# Minibinder design against a putative SnoaL-like enzyme

The target is a putative SnoaL-like aldol condensation-catalyzing enzyme from bacteria.

Target sequence: MPPSLEDNKATVLDFYEVGLNQRDFEAASKLIGPRYVQHNPLIADGIEGFRDFLGYLATEFPQLRAEVKSVFADGDYVIGHVHGIRVPGQRGTAIVDIFRLEDGKIVEHWDVMQPIPEDAANQNGMF

Starting binder: MDPEARELLKELRDLFYAAKEDPGAVPRLVAQARKLMAHPGYREAKGILRIYLIEAAQEFPDSPEIRELLEEVKR

Here is the predicted structure of the unmutated complex.
């Protein structure tokens, strides 16, 4: 049986926790497939690009937290709506990540990010 | 990663933020990047340096030196 939508969501939630929140490359690499296509312009393709990105985060934002606010799945895709807090106490960034999975492994990633502004036309926040 | 290369990266980060406050510091940022590129630990740090240089090229689009460094690390 192929992975369910709930299985794919769980894999992506694990990826956020072990990869971004713990910056544990060895654990996170087990969630990534043999070919990992990256669309974030700062990150190179493949497992090596991911390793370099985690090294960059450890240097630049050693206390980074990704707070997953919502996660959705449809077909082979999982979408995360995430509050990225690179430095404790800052407003952070609203992030939408799109992951594509094959056989329960993450094989492709896109994102868009918006810094959370101080002023807004409404009072609903970005989450 | 080589501890000395890691310290060179941390110093590079500090210079990047200094240059954002005062673009007159861009030559020091460039010099630090070249120092890392000449270090024995560079191969392990290359991908991380590339990320910083992409950001620096966005912040300082008129710096030919930063563009040159970015092209060098892409190879």
């Amino acid at each position: 049986m192929p992975p369910s939508l709930e299985d794919n969501k769980a894999t992506v939630l694990d990826f956020y926790e072990v990869g971004l929140n713990q910056r544990d490359f060895e654990a996170a690499s087990k969630l990534i497939g043999p070919r990992y296509v990256q669309h974030n312009p700062l990150i190179a393709d493949g497992i090596e690009g991911f390793r370099d990105f985690l090294g960059y985060l450890a240097t630049e934002f050693p206390q980074l937290r990704a707070e997953v606010k919502s996660v959705f799945a449809d077909g082979d895709y999982v979408i995360g709506h995430v509050h990225g807090i690179r430095v404790p106490g800052q407003r952070g960034t609203a992030i939408v990540d799109i992951f594509r999975l094959e056989d329960g492994k993450i094989v492709e990633h896109w994102d868009v990010m918006q810094p959370i502004p101080e002023d807004a036309a409404n009072q609903n926040g970005m989450f | 990663m080589d501890p000395e290369a890691r310290e060179l990266l941390k110093e590079l980060r500090d210079l990047f933020y200094a240059a954002k406050e005062d673009p007159g510091a861009v030559p020091r940022l460039v010099a630090q990047a070249r120092k890392l590129m000449a270090h024995p630990g560079y191969r392990e740090a290359k991908g991380i340096l590339r990320i910083y240089l992409i950001e620096a090229a966005q912040e300082f689009p008129d710096s030919p030196e930063i563009r040159e460094l970015l092209e060098e690390v892409k190879r």

Every structure and outcome here is a prediction, and none rests on a binding measurement.

## Trial 1: Y17R/R28G

Y17R/R28G is a far better predicted binder than the starting design and becomes the parent. On binder helix 1, Y17 lies against target E60 and hydrogen-bonds to it. Arginine instead forms a salt bridge with E60 and a hydrogen bond to its backbone. This charge pairing is the likely benefit, although R28G, away from the interface on helix 2, is not tested separately.

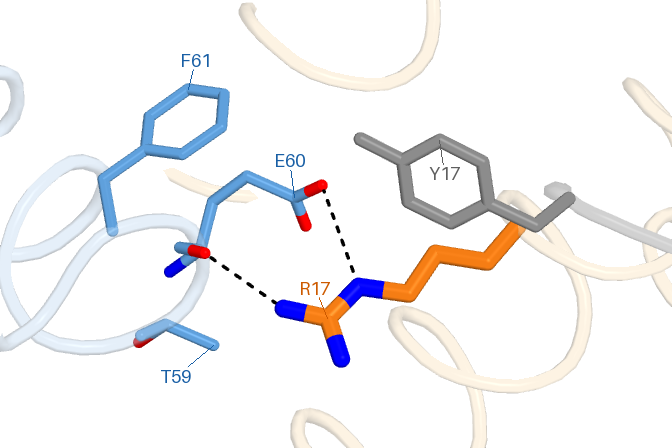
Y17R near target T59, E60 and F61, with the old side chain gray, the new one orange and target residues blue. The close-ups each come from a single predicted structure, whose polar contacts are dashed; the text follows the consensus of the predictions, so the two can differ.

## Trial 2: Y52H/I54M

With Y52H/I54M, predicted binding is much weaker. On the parent's helix 3, Y52 rests on target Y56, T59 and E60 and hydrogen-bonds to E60, while I54 touches target L42. A smaller ring and a more flexible chain may fit less snugly, but the variant has no reliable pose to confirm this.

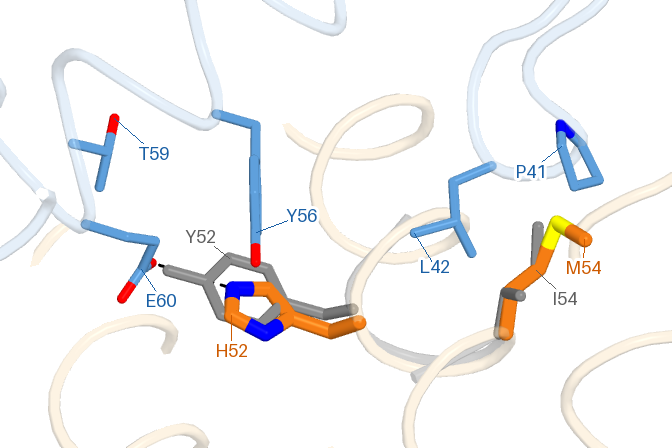
Y52H/I54M beside target L42, Y56, T59 and E60.

## Trial 3: I48A/Y52R

I48A/Y52R ranks far worse than the parent and cannot be placed confidently. Binder I48, also on helix 3, covers target D52, G55 and Y56. Alanine probably leaves that surface poorly filled, just as position 52 gives up its ring.

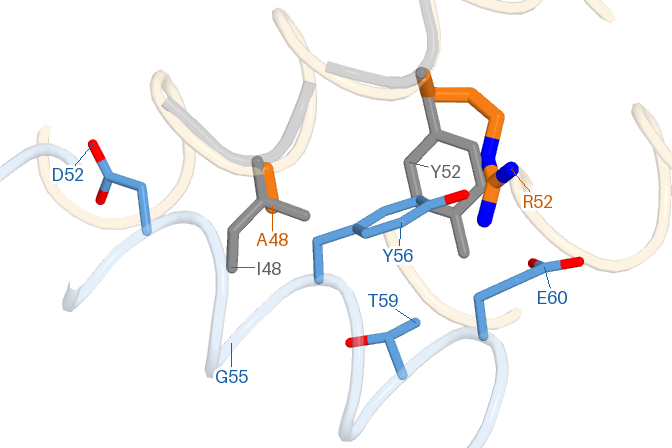
I48A/Y52R laid onto the parent's pose, near target D52, G55, Y56, T59 and E60.

## Trial 4: R13E/Y52H/E55R

R13E/Y52H/E55R brings a large predicted loss. R13, on binder helix 1, hydrogen-bonds to the backbone of target T59. Glutamate loses that bond and puts a negative charge near target E60, and binder R17 loses its bonds to E60 too. Repulsion is a plausible cause, since H52 and R55 keep their hydrogen bonds to target E60 and Y56, respectively.

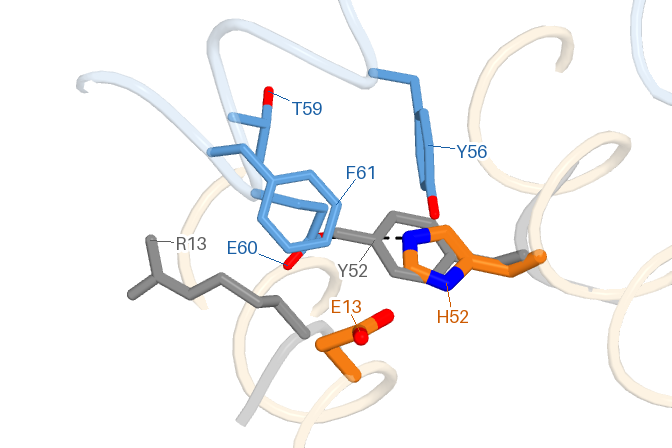
R13E and Y52H near target Y56, T59, E60 and F61.

## Trial 5: R13D/I51V

R13D/I51V is a much poorer predicted binder, with no dependable pose. Aspartate again places an acid where the parent faces target E60. Valine shortens binder I51, which sits on helix 3 against target L42, F53 and Y56. Either repulsion or looser hydrophobic packing could be responsible.

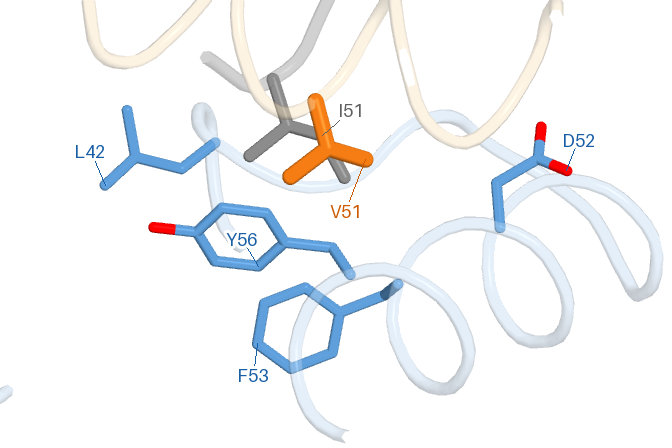
I51V among target L42, D52, F53 and Y56.

## Trial 6: Y52R/E55I

Predicted binding is essentially unchanged by Y52R/E55I, and the parent stays. Binder R52 forms a salt bridge with target E60 and a hydrogen bond to target Y56. Binder I55 gives up glutamate's hydrogen bond to Y56 but lies against that ring and target L42. The mutations may both be neutral or may offset each other. Arginine is thus tolerable at 52 here, which casts suspicion on I48A in trial 3.

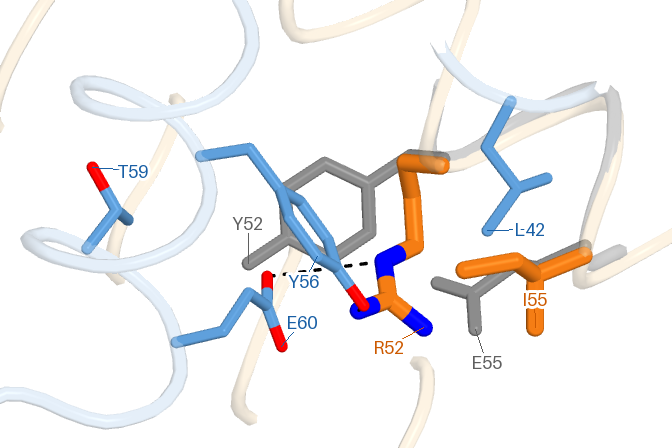
Y52R/E55I beside target L42, Y56, T59 and E60.

## Trial 7: L9F/R13L/E55Y

For L9F/R13L/E55Y, predicted binding is sharply reduced. Binder L13 cannot make arginine's hydrogen bond and only grazes target T59, while F9 finds no lasting contact. Binder Y55 touches target L42 and Y56, but I51 loses L42. Binder K20 gains a salt bridge to target E60, which apparently cannot make up for these losses and that of R17's bond to the E60 backbone.

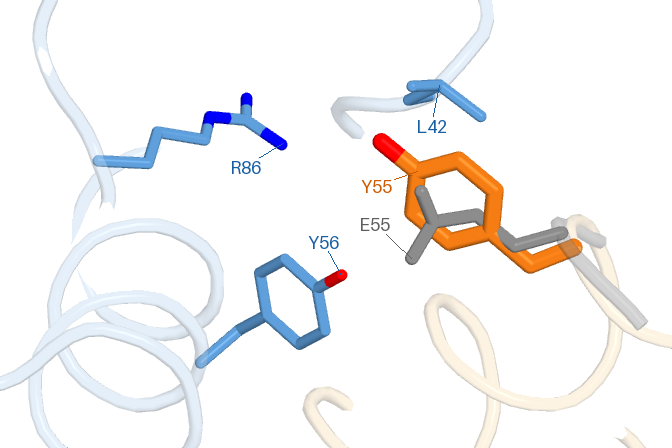
E55Y near target L42, Y56 and R86.

## Trial 8: R13M/I51N/Y52K

R13M/I51N/Y52K ranks far below the parent, and its placement is uncertain. Methionine lacks the side-chain donors that bond to target T59, asparagine brings a polar amide to the greasy patch at target L42 and F53, and lysine removes the ring lying on target Y56. Any of these could contribute.

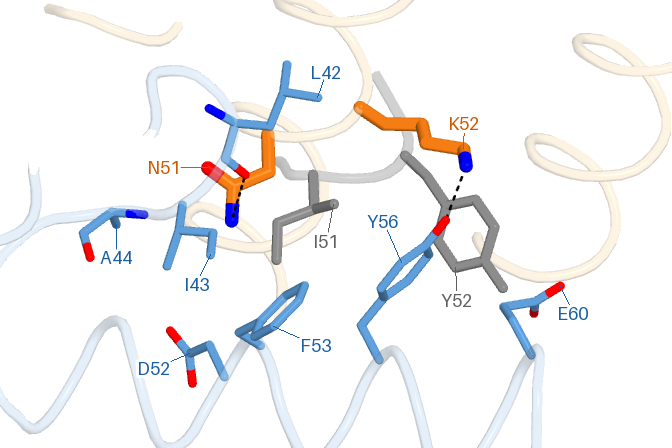
I51N/Y52K near target L42, D52, F53, Y56 and E60.

## Trial 9: R17H/I48S

A large predicted loss follows R17H/I48S. Binder H17 still hydrogen-bonds to target E60, but the salt bridge is gone. Binder S48 bonds to the backbone of target Y56 yet no longer covers target D52 and G55. These hydrogen bonds seem poor substitutes for a charge pair and nonpolar bulk.

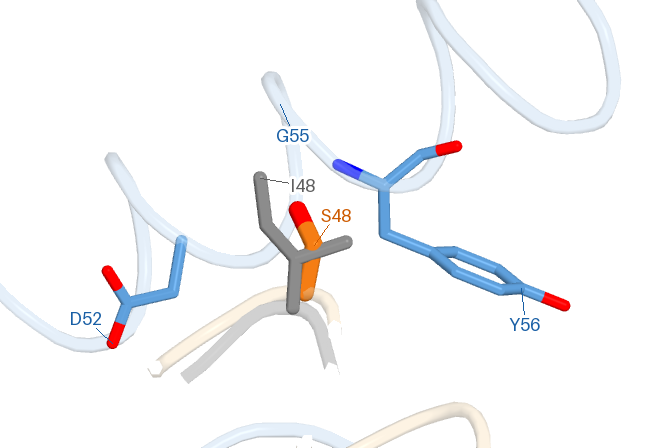
I48S beside target D52, G55 and Y56.

## Trial 10: R17L/E55D

Predicted binding is far weaker for R17L/E55D, which yields no trustworthy pose. Leucine cannot pair with the charge of target E60, and the shorter aspartate may struggle to reach target Y56.

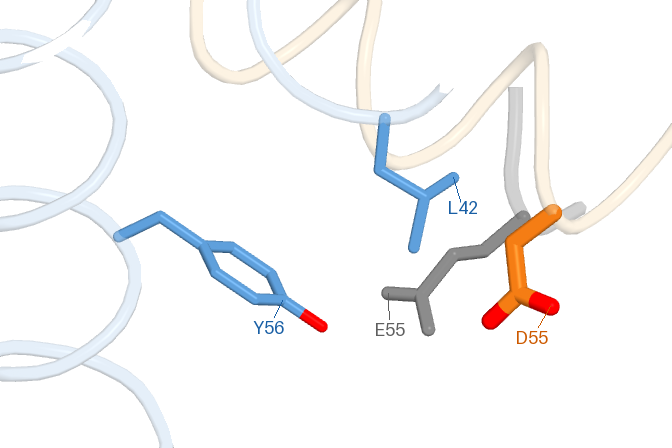
E55D near target L42 and Y56.

## Trial 11: R17Y/I48F/Y52R

R17Y/I48F/Y52R is a far poorer predicted binder and lacks a convincing pose. Restoring tyrosine at binder position 17 removes the charge that pairs with target E60, and phenylalanine may be too bulky against the target helix at G55. Y52R, tolerated in trial 6, is a less obvious suspect.

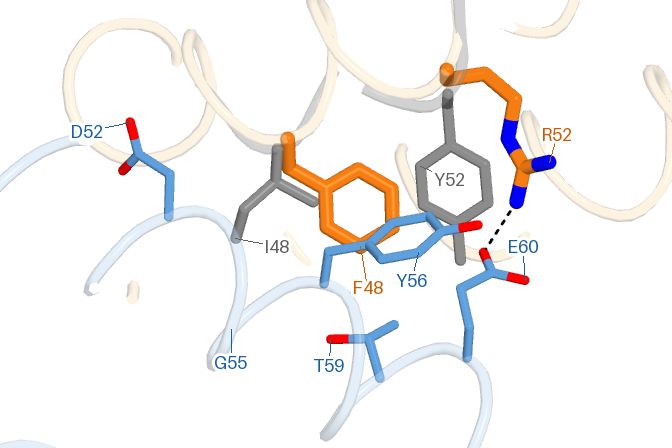
I48F/Y52R near target D52, G55, Y56, T59 and E60.

## Trial 12: V30I/I48V/Y52F

V30I/I48V/Y52F ranks much worse, again with an unreliable pose. Binder V30, on helix 2, has no persistent target contact. Valine trims position 48, and phenylalanine lacks the hydroxyl that bonds to target E60. The parent's contacts do not readily explain so large a drop from such conservative changes.

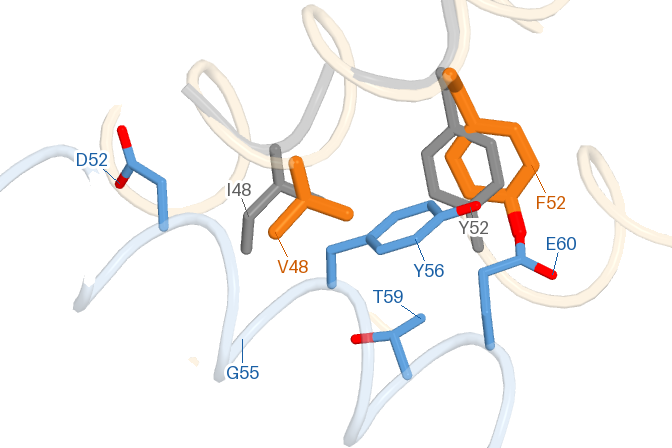
I48V/Y52F beside target D52, G55, Y56, T59 and E60.

## Trial 13: I48V/E55L

With I48V/E55L, predicted binding is improved, and both mutations pass into the new parent. Binder V48 still covers target D52, G55 and Y56, so valine alone is unlikely to explain trial 12. Binder L55 exchanges the hydrogen bond to target Y56 for nonpolar contact with it and keeps target L42, while I51 trades L42 for target D52. Leucine plausibly suits this hydrophobic surface better than glutamate, though neither mutation is isolated.

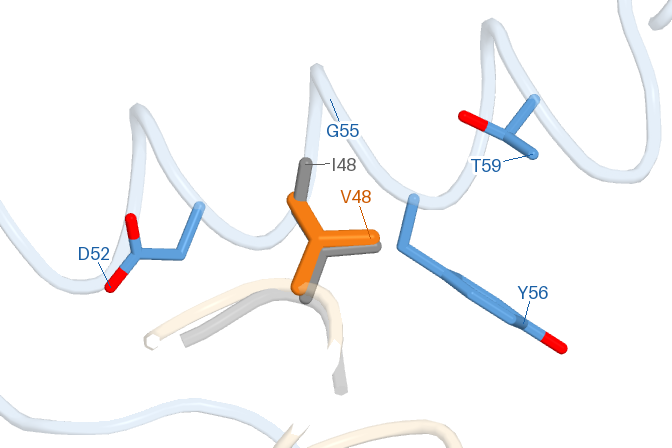
I48V near target D52, G55, Y56 and T59.

## Trial 14: L9M/R17G/L55A

L9M/R17G/L55A greatly reduces predicted binding and leaves the pose unresolved. Glycine removes the side chain that holds target E60 and may destabilize binder helix 1. Alanine strips away most of the bulk facing target L42 and Y56. Binder L9 only brushes target T59, so its replacement probably matters less.

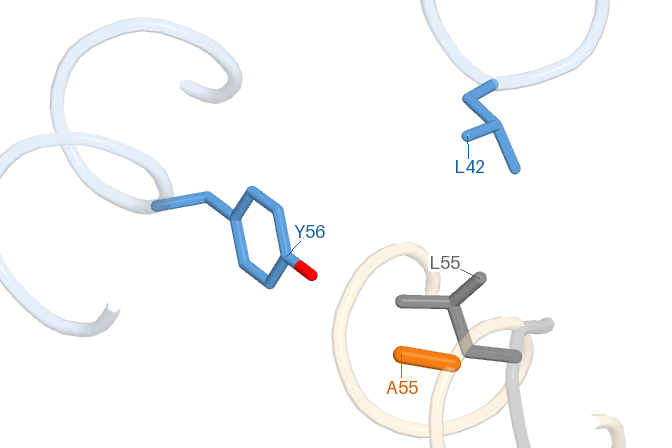
L55A beside target L42 and Y56.

## Trial 15: E4R/K35R

E4R/K35R ranks about level with the parent and is not kept. These binder positions, on helices 1 and 2, make no sustained target contact before or after, which fits the lack of effect.

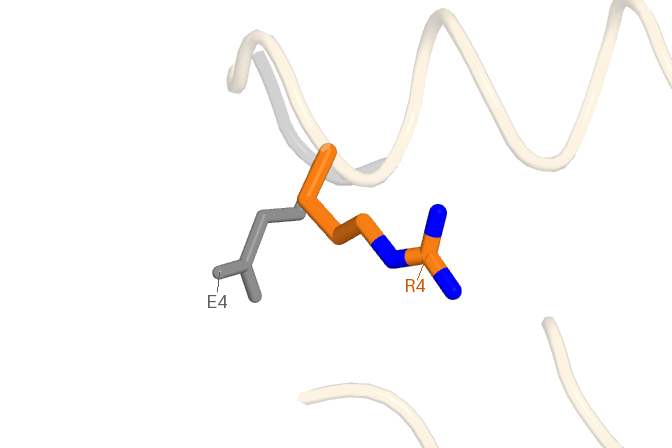
E4R, with no target residue close enough to be drawn.

## Trial 16: K10N/Y52F

K10N/Y52F is a poorer predicted binder. Binder F52 keeps tyrosine's packing against target Y56, T59 and E60 but loses the hydrogen bond to E60. Binder position 10 only skims T59 with either side chain, so the missing hydroxyl is the likelier cause. A new hydrogen bond from binder R6 to T59 does not appear to compensate.

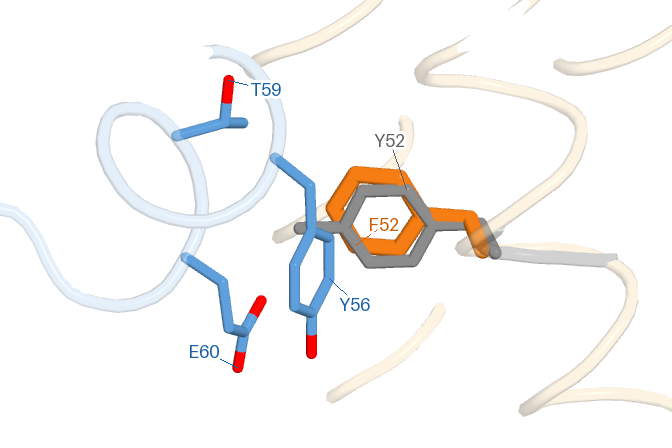
Y52F against target Y56, T59 and E60.

## Trial 17: D2S/L15A/K46R

D2S/L15A/K46R gives a predicted gain and becomes the parent. These binder positions, in the N-terminal loop and helices 1 and 3, have no steady hold on the target before or after. Binder I51 regains target L42, which may reflect a subtle repositioning, but the mutated residues' own contacts do not explain the gain.

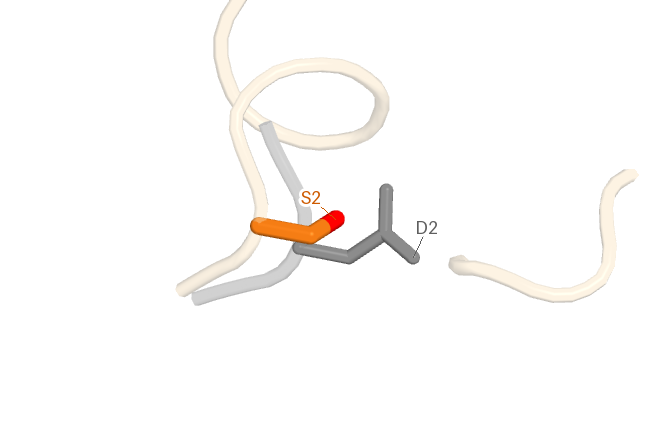
D2S, with no target residue near enough to be shown.

## Trial 18: R17K/G47Y

Predicted binding is much weaker with R17K/G47Y, and no credible pose emerges. Lysine keeps the positive charge but may not engage both the side chain and backbone of target E60 as arginine does. Binder G47, on helix 3, just reaches target D52, so a tyrosine there could crowd the interface.

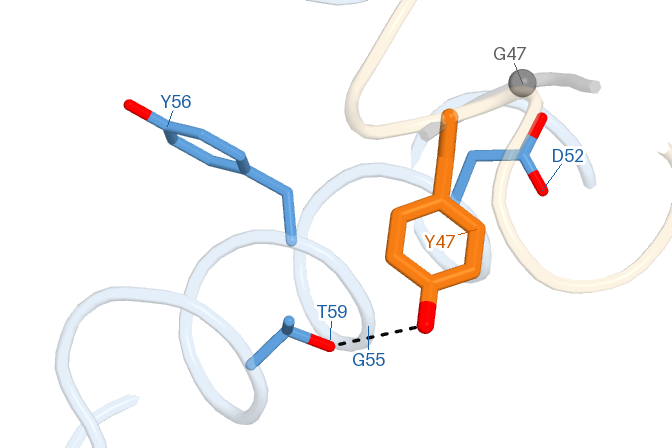
G47Y near target D52, G55, Y56 and T59.

## The final design

The best design overall comes from trial 17 and carries D2S/L15A/Y17R/R28G/K46R/I48V/E55L. It is a far better predicted binder than the start, and its interface is modelled with confidence.

Final binder: MSPEARELLKELRDAFRAAKEDPGAVPGLVAQARKLMAHPGYREARGVLRIYLILAAQEFPDSPEIRELLEEVKR

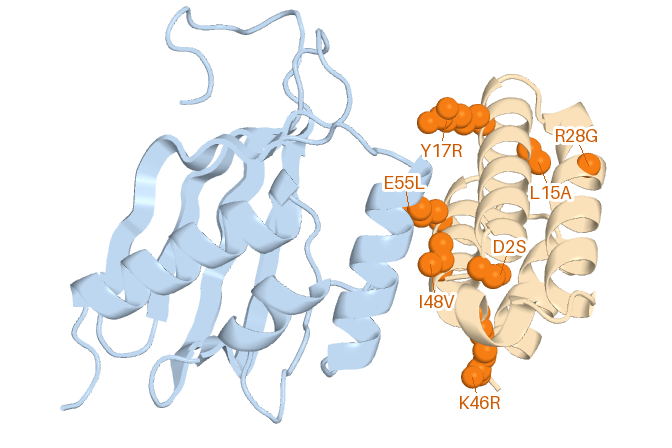
The final complex, with the target pale blue, the binder pale orange and side chains that differ from the start as orange spheres.

## What the target wants from a binder

The predictions favor a binder that grips the target helix running through D52 to E60 and covers the loop residue L42. Because mutations always come in groups, the preferences at single positions are inferences.

At the polar end, they favor arginines at binder positions 13 and 17, which bond to the backbone of target T59 and E60, with R17 also forming a salt bridge to E60. Binder position 52 suits tyrosine, which both packs against target Y56 and hydrogen-bonds to E60, although arginine is tolerated alongside I55.

The rest calls mainly for medium-sized aliphatic side chains: valine or isoleucine at binder position 48 over target G55 and Y56, isoleucine at 51 against L42, F53 and Y56, isoleucine at 54 on L42, and leucine at 55 on L42 and Y56. In the final model, binder R50 adds a salt bridge to target D52, a contact no mutation tests.

The predictions argue against acids near target E60, replacing R13 or R17, and removing the hydroxyl of Y52. They also disfavor very small or polar residues at binder position 48, a smaller or polar residue at 51, and aromatic bulk at 47 or 48.